# Mutations at the interface between a nanobody and EspC

A valine surrounded by charged side chains marked one end of a largely helical site on the target, EspC, an excreted type VII (ESX) virulence factor from Streptoalloteichus. All structures and effects on binding described here were computed, not measured.

Target sequence: MSGFEMSPEHLGRAIGDIDSAVARLEEAQRTLDGAKGDPSAFGVSDEGAALGGKWNTVVEARQREVAEEIAALRDLQVGLDDALREYEAAERENRAAADAVSGGAR

Starting nanobody: EVQLVESGGGLVQPGGSLRLSCAASGRTRYIQSMAWFRQAPGQEREFVAGISWSDGSTLYADSVRGRFTNSRDNSKNTLYLQMNSLRAEDTAVYYCAASYSGVYDLLYNEVYYIYWGQGTLVTVSS

A model of the two together, with the target as the first chain:
């Protein structure tokens, strides 16, 4: 039973999965932004205005958390992209060396 | 771990112009948006202009629309703010901010941005 390997295909897939996760988190950001409202919509009483203010504070805290999660995912993605670029550079070097040997042996 | 460094602030007369720069360094590869905010003494920090990296779309605060132009240099990871027709009300510390998300409709909201510069002072006075 083969286990997980860090191949170019696996790295590319992981990078794509992070893109998808970020897109879903961006949808959540838009939903959270739309959930904020005018505090006066909770009524004209002091209690209604205070509730509206507390609601928006909670929503903004959630928005900050989502922004931090996106940043963490993008940080991970940078590392995966660096690994993929390093692999591709090594492959180009190996292919060039093989071509030089084949061309010279002809 | 992105670092942002603003420059170009200074003293200018009303009606004058300044160009601010924000150079991004560090893990910048996936920056998807950048913006300018400003804070005048005794006031809350406010949005000035934001740009989405993916398509260059720019959002402006109403108070600066038509006078300020946001632009970028992708080769240097640098954001510029060209400020024309400056007024006393534009006096503030200007901050550069960056995000790994590029949602256009959220460019105005400071909670969206994770990385911030130290600020550069712009004074508009005769």
């Amino acid at each position: 039973m083969s286990g997980f390997e860090m191949s170019p295909e696996h790295l590319g897939r992981a990078i794509g999965d992070i893109d998808s996760a970020v897109a879903r988190l961006e949808e959540a950001q838009r939903t959270l932004d739309g959930a904020k409202g005018d505090p006066s919509a909770f009524g004209v009483s002091d209690e209604g205005a205070a509730l509206g203010g507390k609601w928006n504070t909670v929503v903004e805290a959630r928005q900050r958390e989502v922004a931090e999660e996106i940043a963490a995912l993008r940080d991970l993605q940078v590392g995966l992209d660096d690994a993929l670029r390093e692999y591709e550079a090594a492959e180009r070097e190996n292919r060039a060396a093989a071509d030089a040997v084949s061309g010279g042996a002809r | 771990e992105v670092q942002l460094v603003e420059s170009g602030g200074g003293l200018v007369q009303p009606g004058g112009s300044l160009r601010l720069s924000c150079a991004a360094s560090g893990r910048t590869r996936y920056i998807q948006s950048m913006a300018w905010f400003r804070q005048a003494p005794g006031q809350e920090r406010e949005f000035v202009a934001g740009i989405s990296w993916s398509d260059g779309s720019t959002l402006y605060a109403d108070s600066v629309r038509g006078r300020f132009t946001n632009s970028r240099d992708n080769s240097k990871n640098t954001l510029y703010l060209q400020m024309n027709s400056l007024r006393a009300e534009d006096t503030a510390v200007y901050y550069c901010a960056a995000s790994y998300s590029g949602v256009y409709d959220l460019l105005y909201n400071e909670v969206y941005y994770i990385y911030w510069g130290q600020g550069t002072l712009v004074t508009v006075s005769s």

Numbering is sequential along each chain and follows no antibody scheme. Initially, the nanobody's CDR1 lay over the target's Val78 and its neighbors, while CDR3 reached across the helices carrying Glu26 to Asp33 and Gln63 to Arg74. Each design was compared with the parent sequence, meaning the best one up to that point.

## 1. Y30M

Y30M left predicted binding essentially unaffected and was not kept. In CDR1, tyrosine had packed against the target's Arg74, Gln77 and Val78; methionine reached only Gln77 and Val78. Binder Arg27 also lost its hydrogen bond to the backbone of target Asp75. The aromatic ring appeared dispensable.

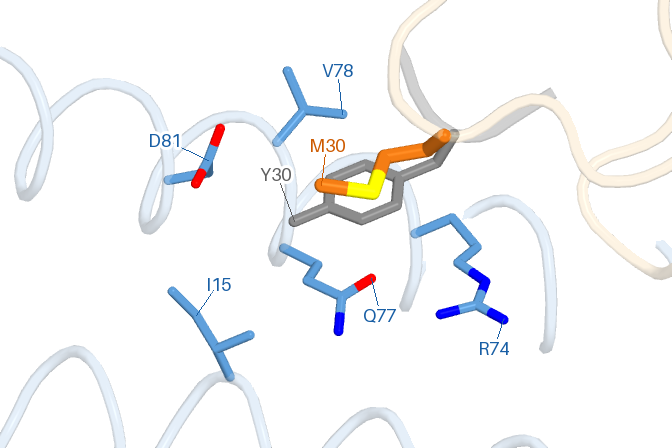
Y30M near target Arg74, Gln77 and Val78, with the old side chain gray, the new one orange and target residues blue. Each close-up shows one of several predicted models, with close polar atoms joined by dashes; the discussion ignores those that don't recur across predictions.

## 2. V111N

The predicted effect of V111N was favorable, and it entered the parent sequence. This CDR3 valine had only rested against the target's Gln63 and Arg64, whereas asparagine hydrogen-bonded to both, suggesting that an amide better suited these polar neighbors. Binder Ser101 shifted from target Glu26 and Ile70 to Gln29, which binder Tyr112 also packed against.

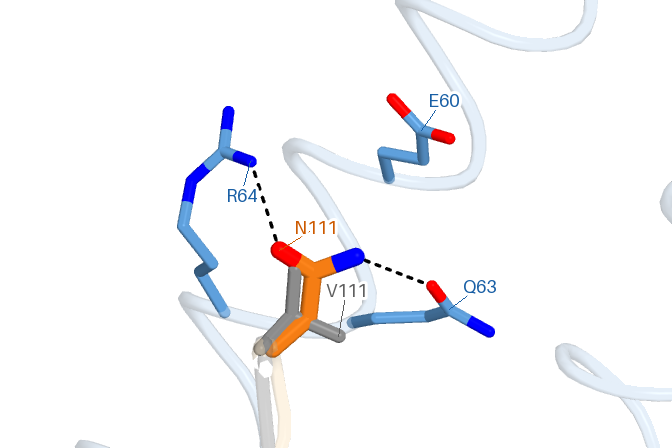
V111N with target Glu60, Gln63 and Arg64.

## 3. Y112G

The Y112G variant was expected to bind about as strongly as the parent sequence, which was retained. The CDR3 tyrosine had packed against the target's Gln29 and Gln63, hydrogen-bonding to the former's backbone and to the latter. Glycine merely grazed Gln29 and Ala67, so those interactions seemed to add little overall.

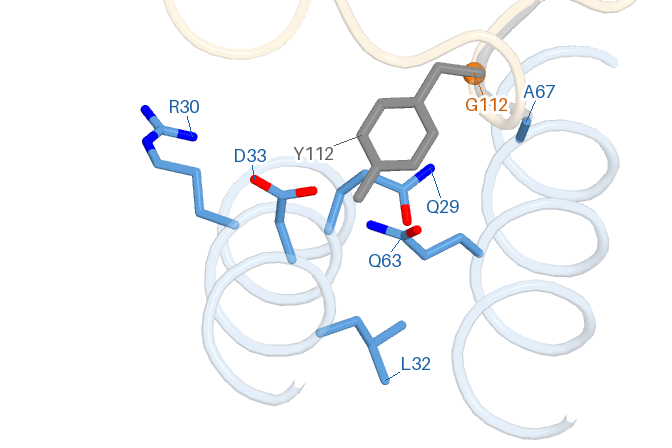
Y112G with target Gln29, Gln63 and Ala67.

## 4. L106I

L106I behaved in the model as an equivalent binder and was not adopted. Both isomers packed against the target's Gln29 and Asp33, suggesting that this CDR3 position tolerated different branching at the same size.

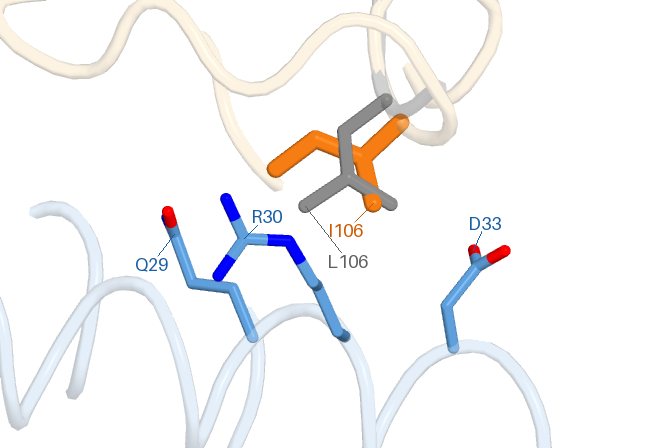
L106I with target Gln29, Arg30 and Asp33.

## 5. Y100I

Y100I greatly diminished predicted binding and was discarded. The CDR3 tyrosine had lain against the target's Ala71 and Arg74. With isoleucine, the nanobody could not be placed reliably, leaving no contacts to explain the loss.

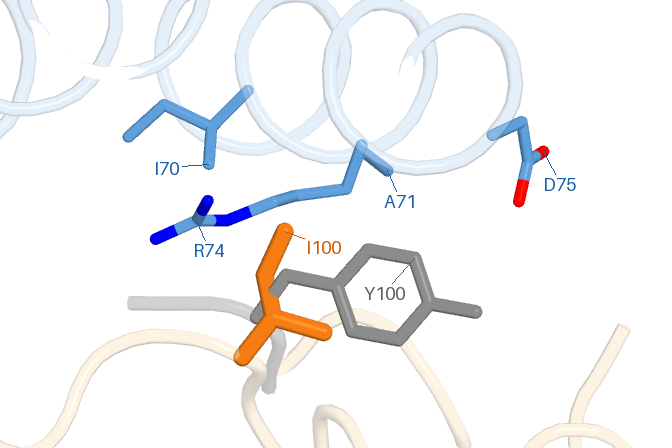
Y100I with target Ala71, Arg74 and Asp75.

## 6. S101G

The computed effect of S101G was unfavorable, and serine stayed. Its hydroxyl had hydrogen-bonded to the target's Gln29, while glycine made only glancing contact with Glu26. Binder Tyr100 gained a hydrogen bond to target Asp75, but binder Asn111 lost its bond to Gln63. Losing the hydroxyl, or loosening CDR3, may have been responsible.

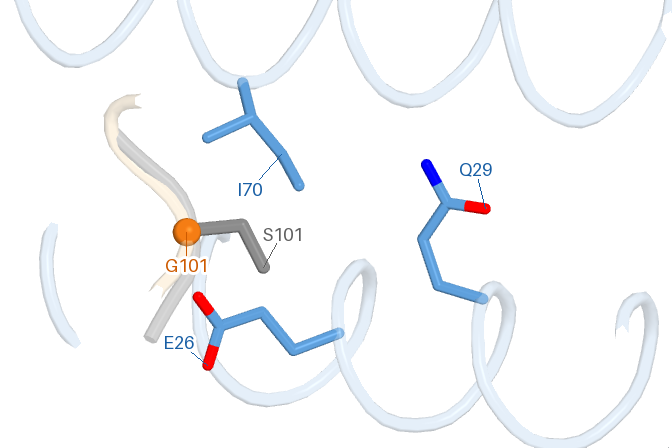
S101G with target Glu26, Gln29 and Ile70.

## 7. Y108F+N111S

The Y108F+N111S variant was predicted to bind less strongly than the parent sequence and was dropped. Lacking tyrosine's hydroxyl, Phe108 lost the hydrogen bond to target Asp33 and scarcely reached it. The shorter Ser111 still touched target Arg64 but no longer hydrogen-bonded to it or to Gln63. Either CDR3 mutation could have caused the decline.

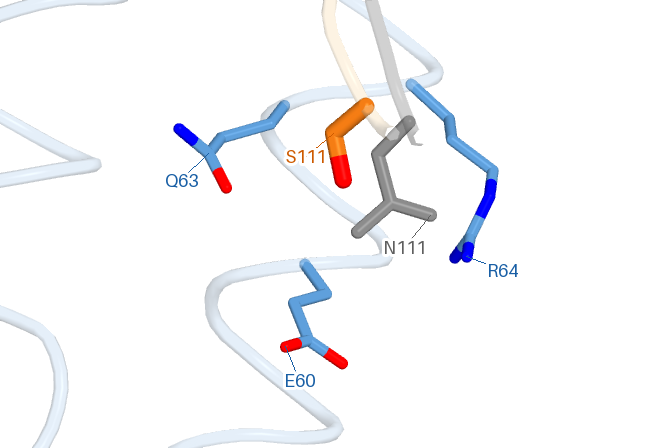
N111S with target Glu60, Gln63 and Arg64.

## 8. N109K

N109K was modelled as a severely compromised binder and was rejected. The CDR3 asparagine had hydrogen-bonded to the target's Asp33, and the lysine variant yielded no trustworthy docked structure. Lysine can pair with aspartate, but its length, or repulsion from target Lys36, might have prevented that here.

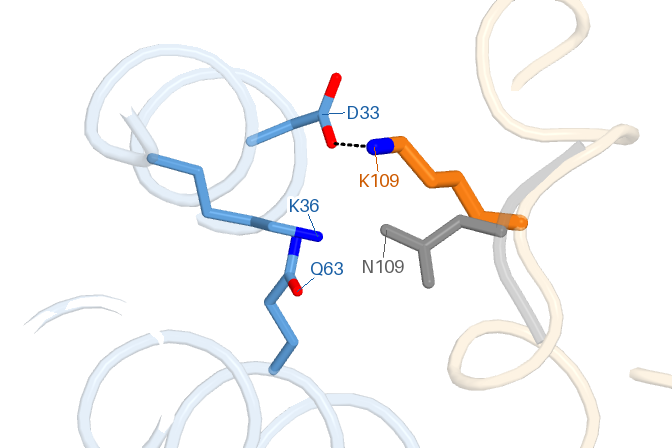
N109K with target Asp33, Lys36 and Gln63.

## 9. Y100T+Y112V

Y100T+Y112V enhanced predicted binding, and both mutations were carried forward. Thr100 preserved the packing on target Ala71 and Arg74, while Val112 kept the packing on target Gln29 without tyrosine's hydrogen bonds. Binder Ser101 moved back from Gln29 to Glu26, and binder Asn111 released Gln63.

The contacts did not explain the gain, and neither mutation could be credited alone. Threonine shares a hydroxyl with tyrosine that isoleucine lacks, so polarity may have mattered at position 100, although the change at 112 confounded that comparison.

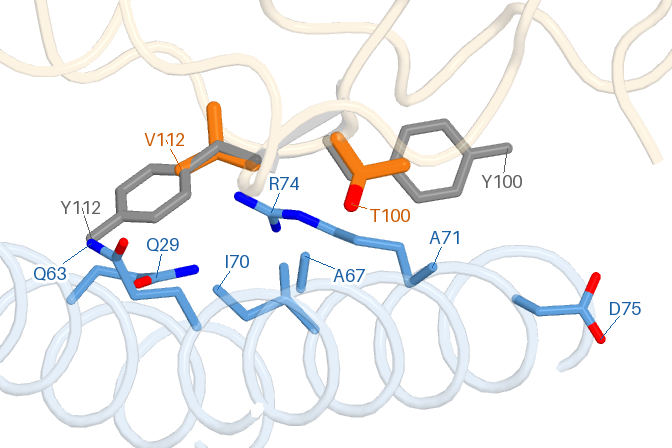
Y100T+Y112V with target Gln29, Gln63, Ala71 and Arg74.

## 10. L106F

L106F had an unfavorable predicted effect and was set aside. Phenylalanine kept leucine's contact with target Gln29 but exchanged Asp33 for Arg30. Binder Val103 lost its packing on Arg30, as did binder Tyr108 on Asp33. Since isoleucine had been tolerated, the larger ring probably displaced its neighbors.

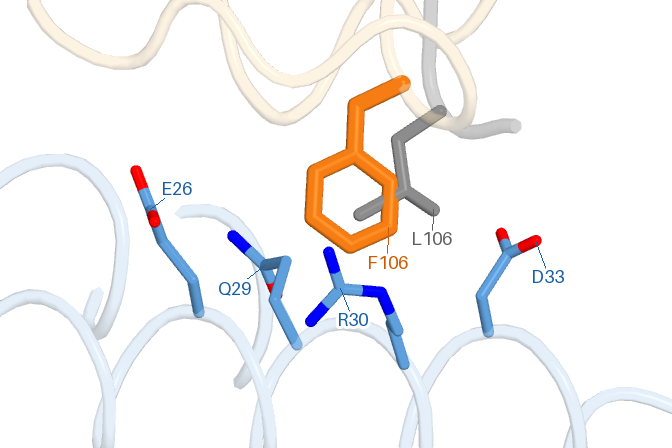
L106F with target Gln29, Arg30 and Asp33.

## 11. R27K

The R27K variant was expected to bind much like the parent sequence, so arginine remained. Lysine preserved the CDR1 salt bridge with target Asp75 but gave up the hydrogen bond to its backbone and the packing on Val78. Positive charge seemed sufficient here.

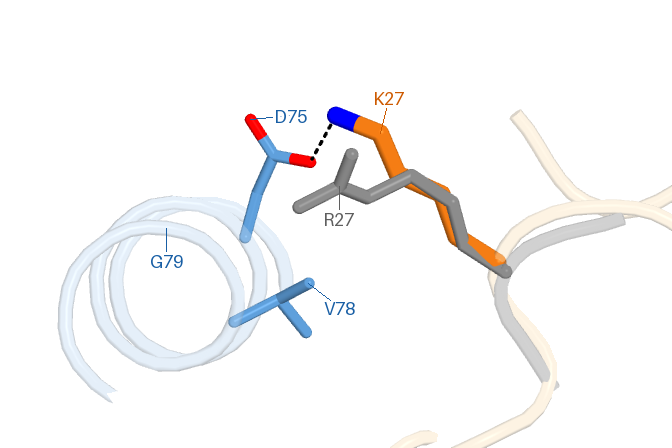
R27K with target Asp75, Val78 and Gly79.

## 12. R27M+R29H

R27M+R29H behaved as a weaker binder in the prediction and was not kept. Met27 still packed on target Val78 but could not form a salt bridge with Asp75. Binder Arg29 had paired with target Asp81 and Asp82, whereas the shorter, mostly neutral histidine only brushed Asp81. Lost charge pairing was the likely cause, though each mutation's share was unresolved.

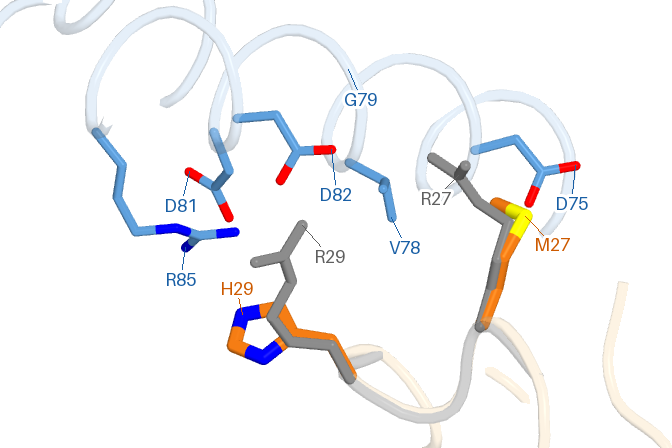
R27M+R29H with target Asp75, Val78, Asp81, Asp82 and Arg85.

## 13. S101I

S101I diminished computed binding and was discarded. Isoleucine packed against the target's Gln29, Ala67 and Ile70 in place of serine's hydrogen bond to Glu26, and binder Val103 also lost contact with Glu26. Together with the glycine result, this suggested a preference for a small hydrogen-bonding side chain.

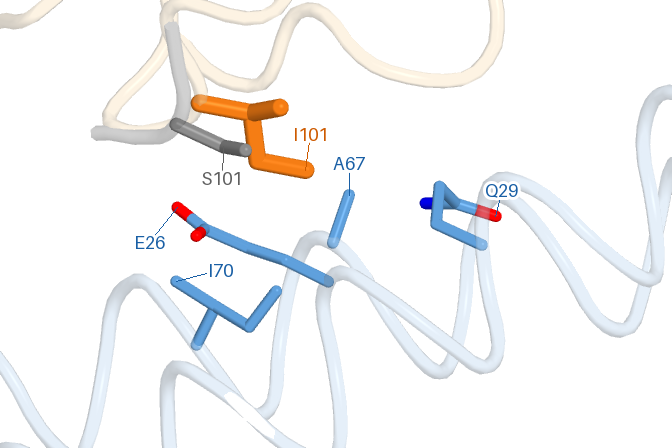
S101I with target Glu26, Gln29, Ala67 and Ile70.

## 14. R27F+V103H

The modelled effect of R27F+V103H was unfavorable, and neither mutation was adopted. Phe27 touched target Val78 but lost the pairing with Asp75. In CDR3, His103 hydrogen-bonded to target Arg30 but gave up valine's packing on Glu26. Binder Tyr108 gained a hydrogen bond to target Lys36, while binder Arg29, Thr100 and Ser101 lost interactions with Asp82, Ala71 and Glu26, respectively. The cost could not be assigned to either mutation.

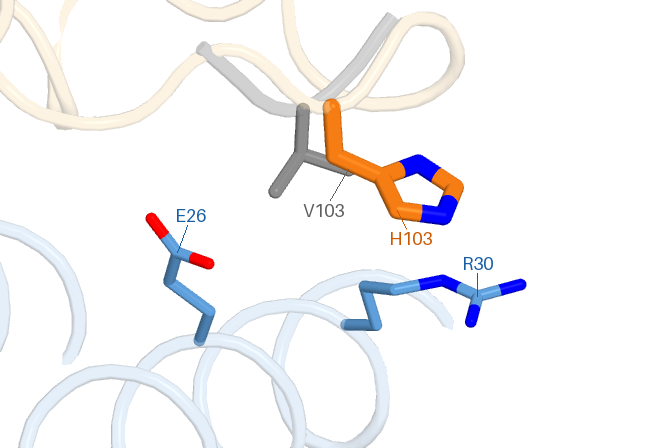
V103H with target Glu26 and Arg30.

## 15. Y30V

The Y30V variant was predicted to bind more strongly and became the parent sequence. Valine kept the packing on target Arg74 and Val78, giving up Gln77. Binder Arg29 now also packed on Val78, and binder Thr100 gained a backbone hydrogen bond to Arg74. A compact side chain may have let both loops settle closer, which the longer methionine had apparently not done in an earlier background.

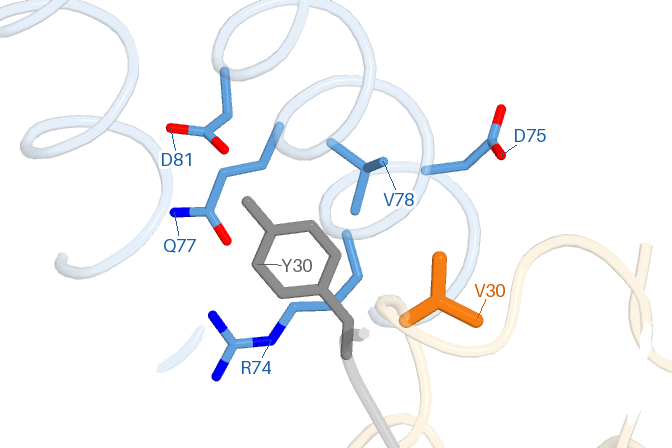
Y30V with target Arg74, Gln77 and Val78.

## 16. R29F

R29F was computed to be a poorer binder and was rejected. Phenylalanine retained packing on target Val78 but lost the salt bridges with Asp81 and Asp82, and binder Val30 lost contact with Val78. Arginine's pairing with the aspartates apparently outweighed any repulsion from nearby target Arg85.

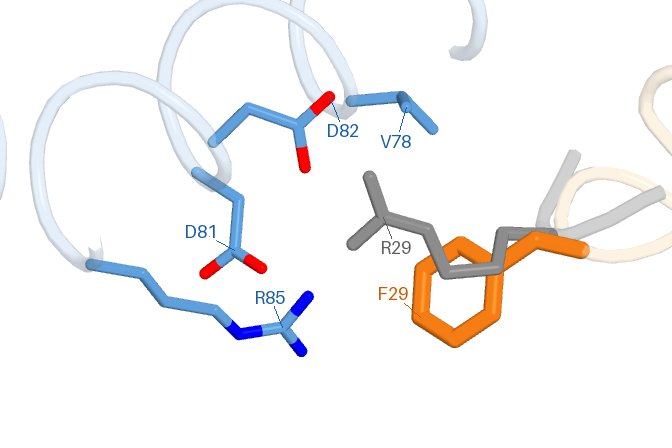
R29F with target Val78, Asp81, Asp82 and Arg85.

## The resulting design and the target's preferences

The best design overall carried Y30V+Y100T+V111N+Y112V. It was predicted to bind far more strongly than the starting nanobody, with a confidently modelled interface.

Final sequence: EVQLVESGGGLVQPGGSLRLSCAASGRTRVIQSMAWFRQAPGQEREFVAGISWSDGSTLYADSVRGRFTNSRDNSKNTLYLQMNSLRAEDTAVYYCAASTSGVYDLLYNENVYIYWGQGTLVTVSS

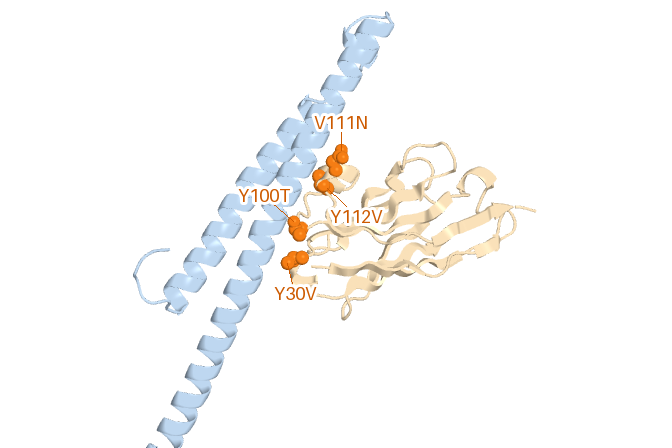
The final complex, with the target pale blue, the nanobody pale orange and side chains that differ from the start as orange spheres.

In CDR1, the predictions favored positive charge facing the target's Asp75, Asp81 and Asp82, supplied by arginine or lysine at binder position 27 and arginine at 29. They also favored a compact valine at 30 against target Arg74 and Val78.

In CDR3, they favored hydrogen-bonding side chains: binder Ser101 at target Glu26, Asn109 and probably Tyr108 at Asp33, and Asn111 at Arg64. Leucine or isoleucine suited position 106, beside target Gln29 and Asp33. Thr100, against target Ala71 and Arg74, and Val112, against Gln29, were supported only as a pair.

The predictions argued against removing the CDR1 charges, placing glycine or isoleucine at 101, or putting phenylalanine at 106. The largest predicted losses came from isoleucine at 100 and lysine at 109.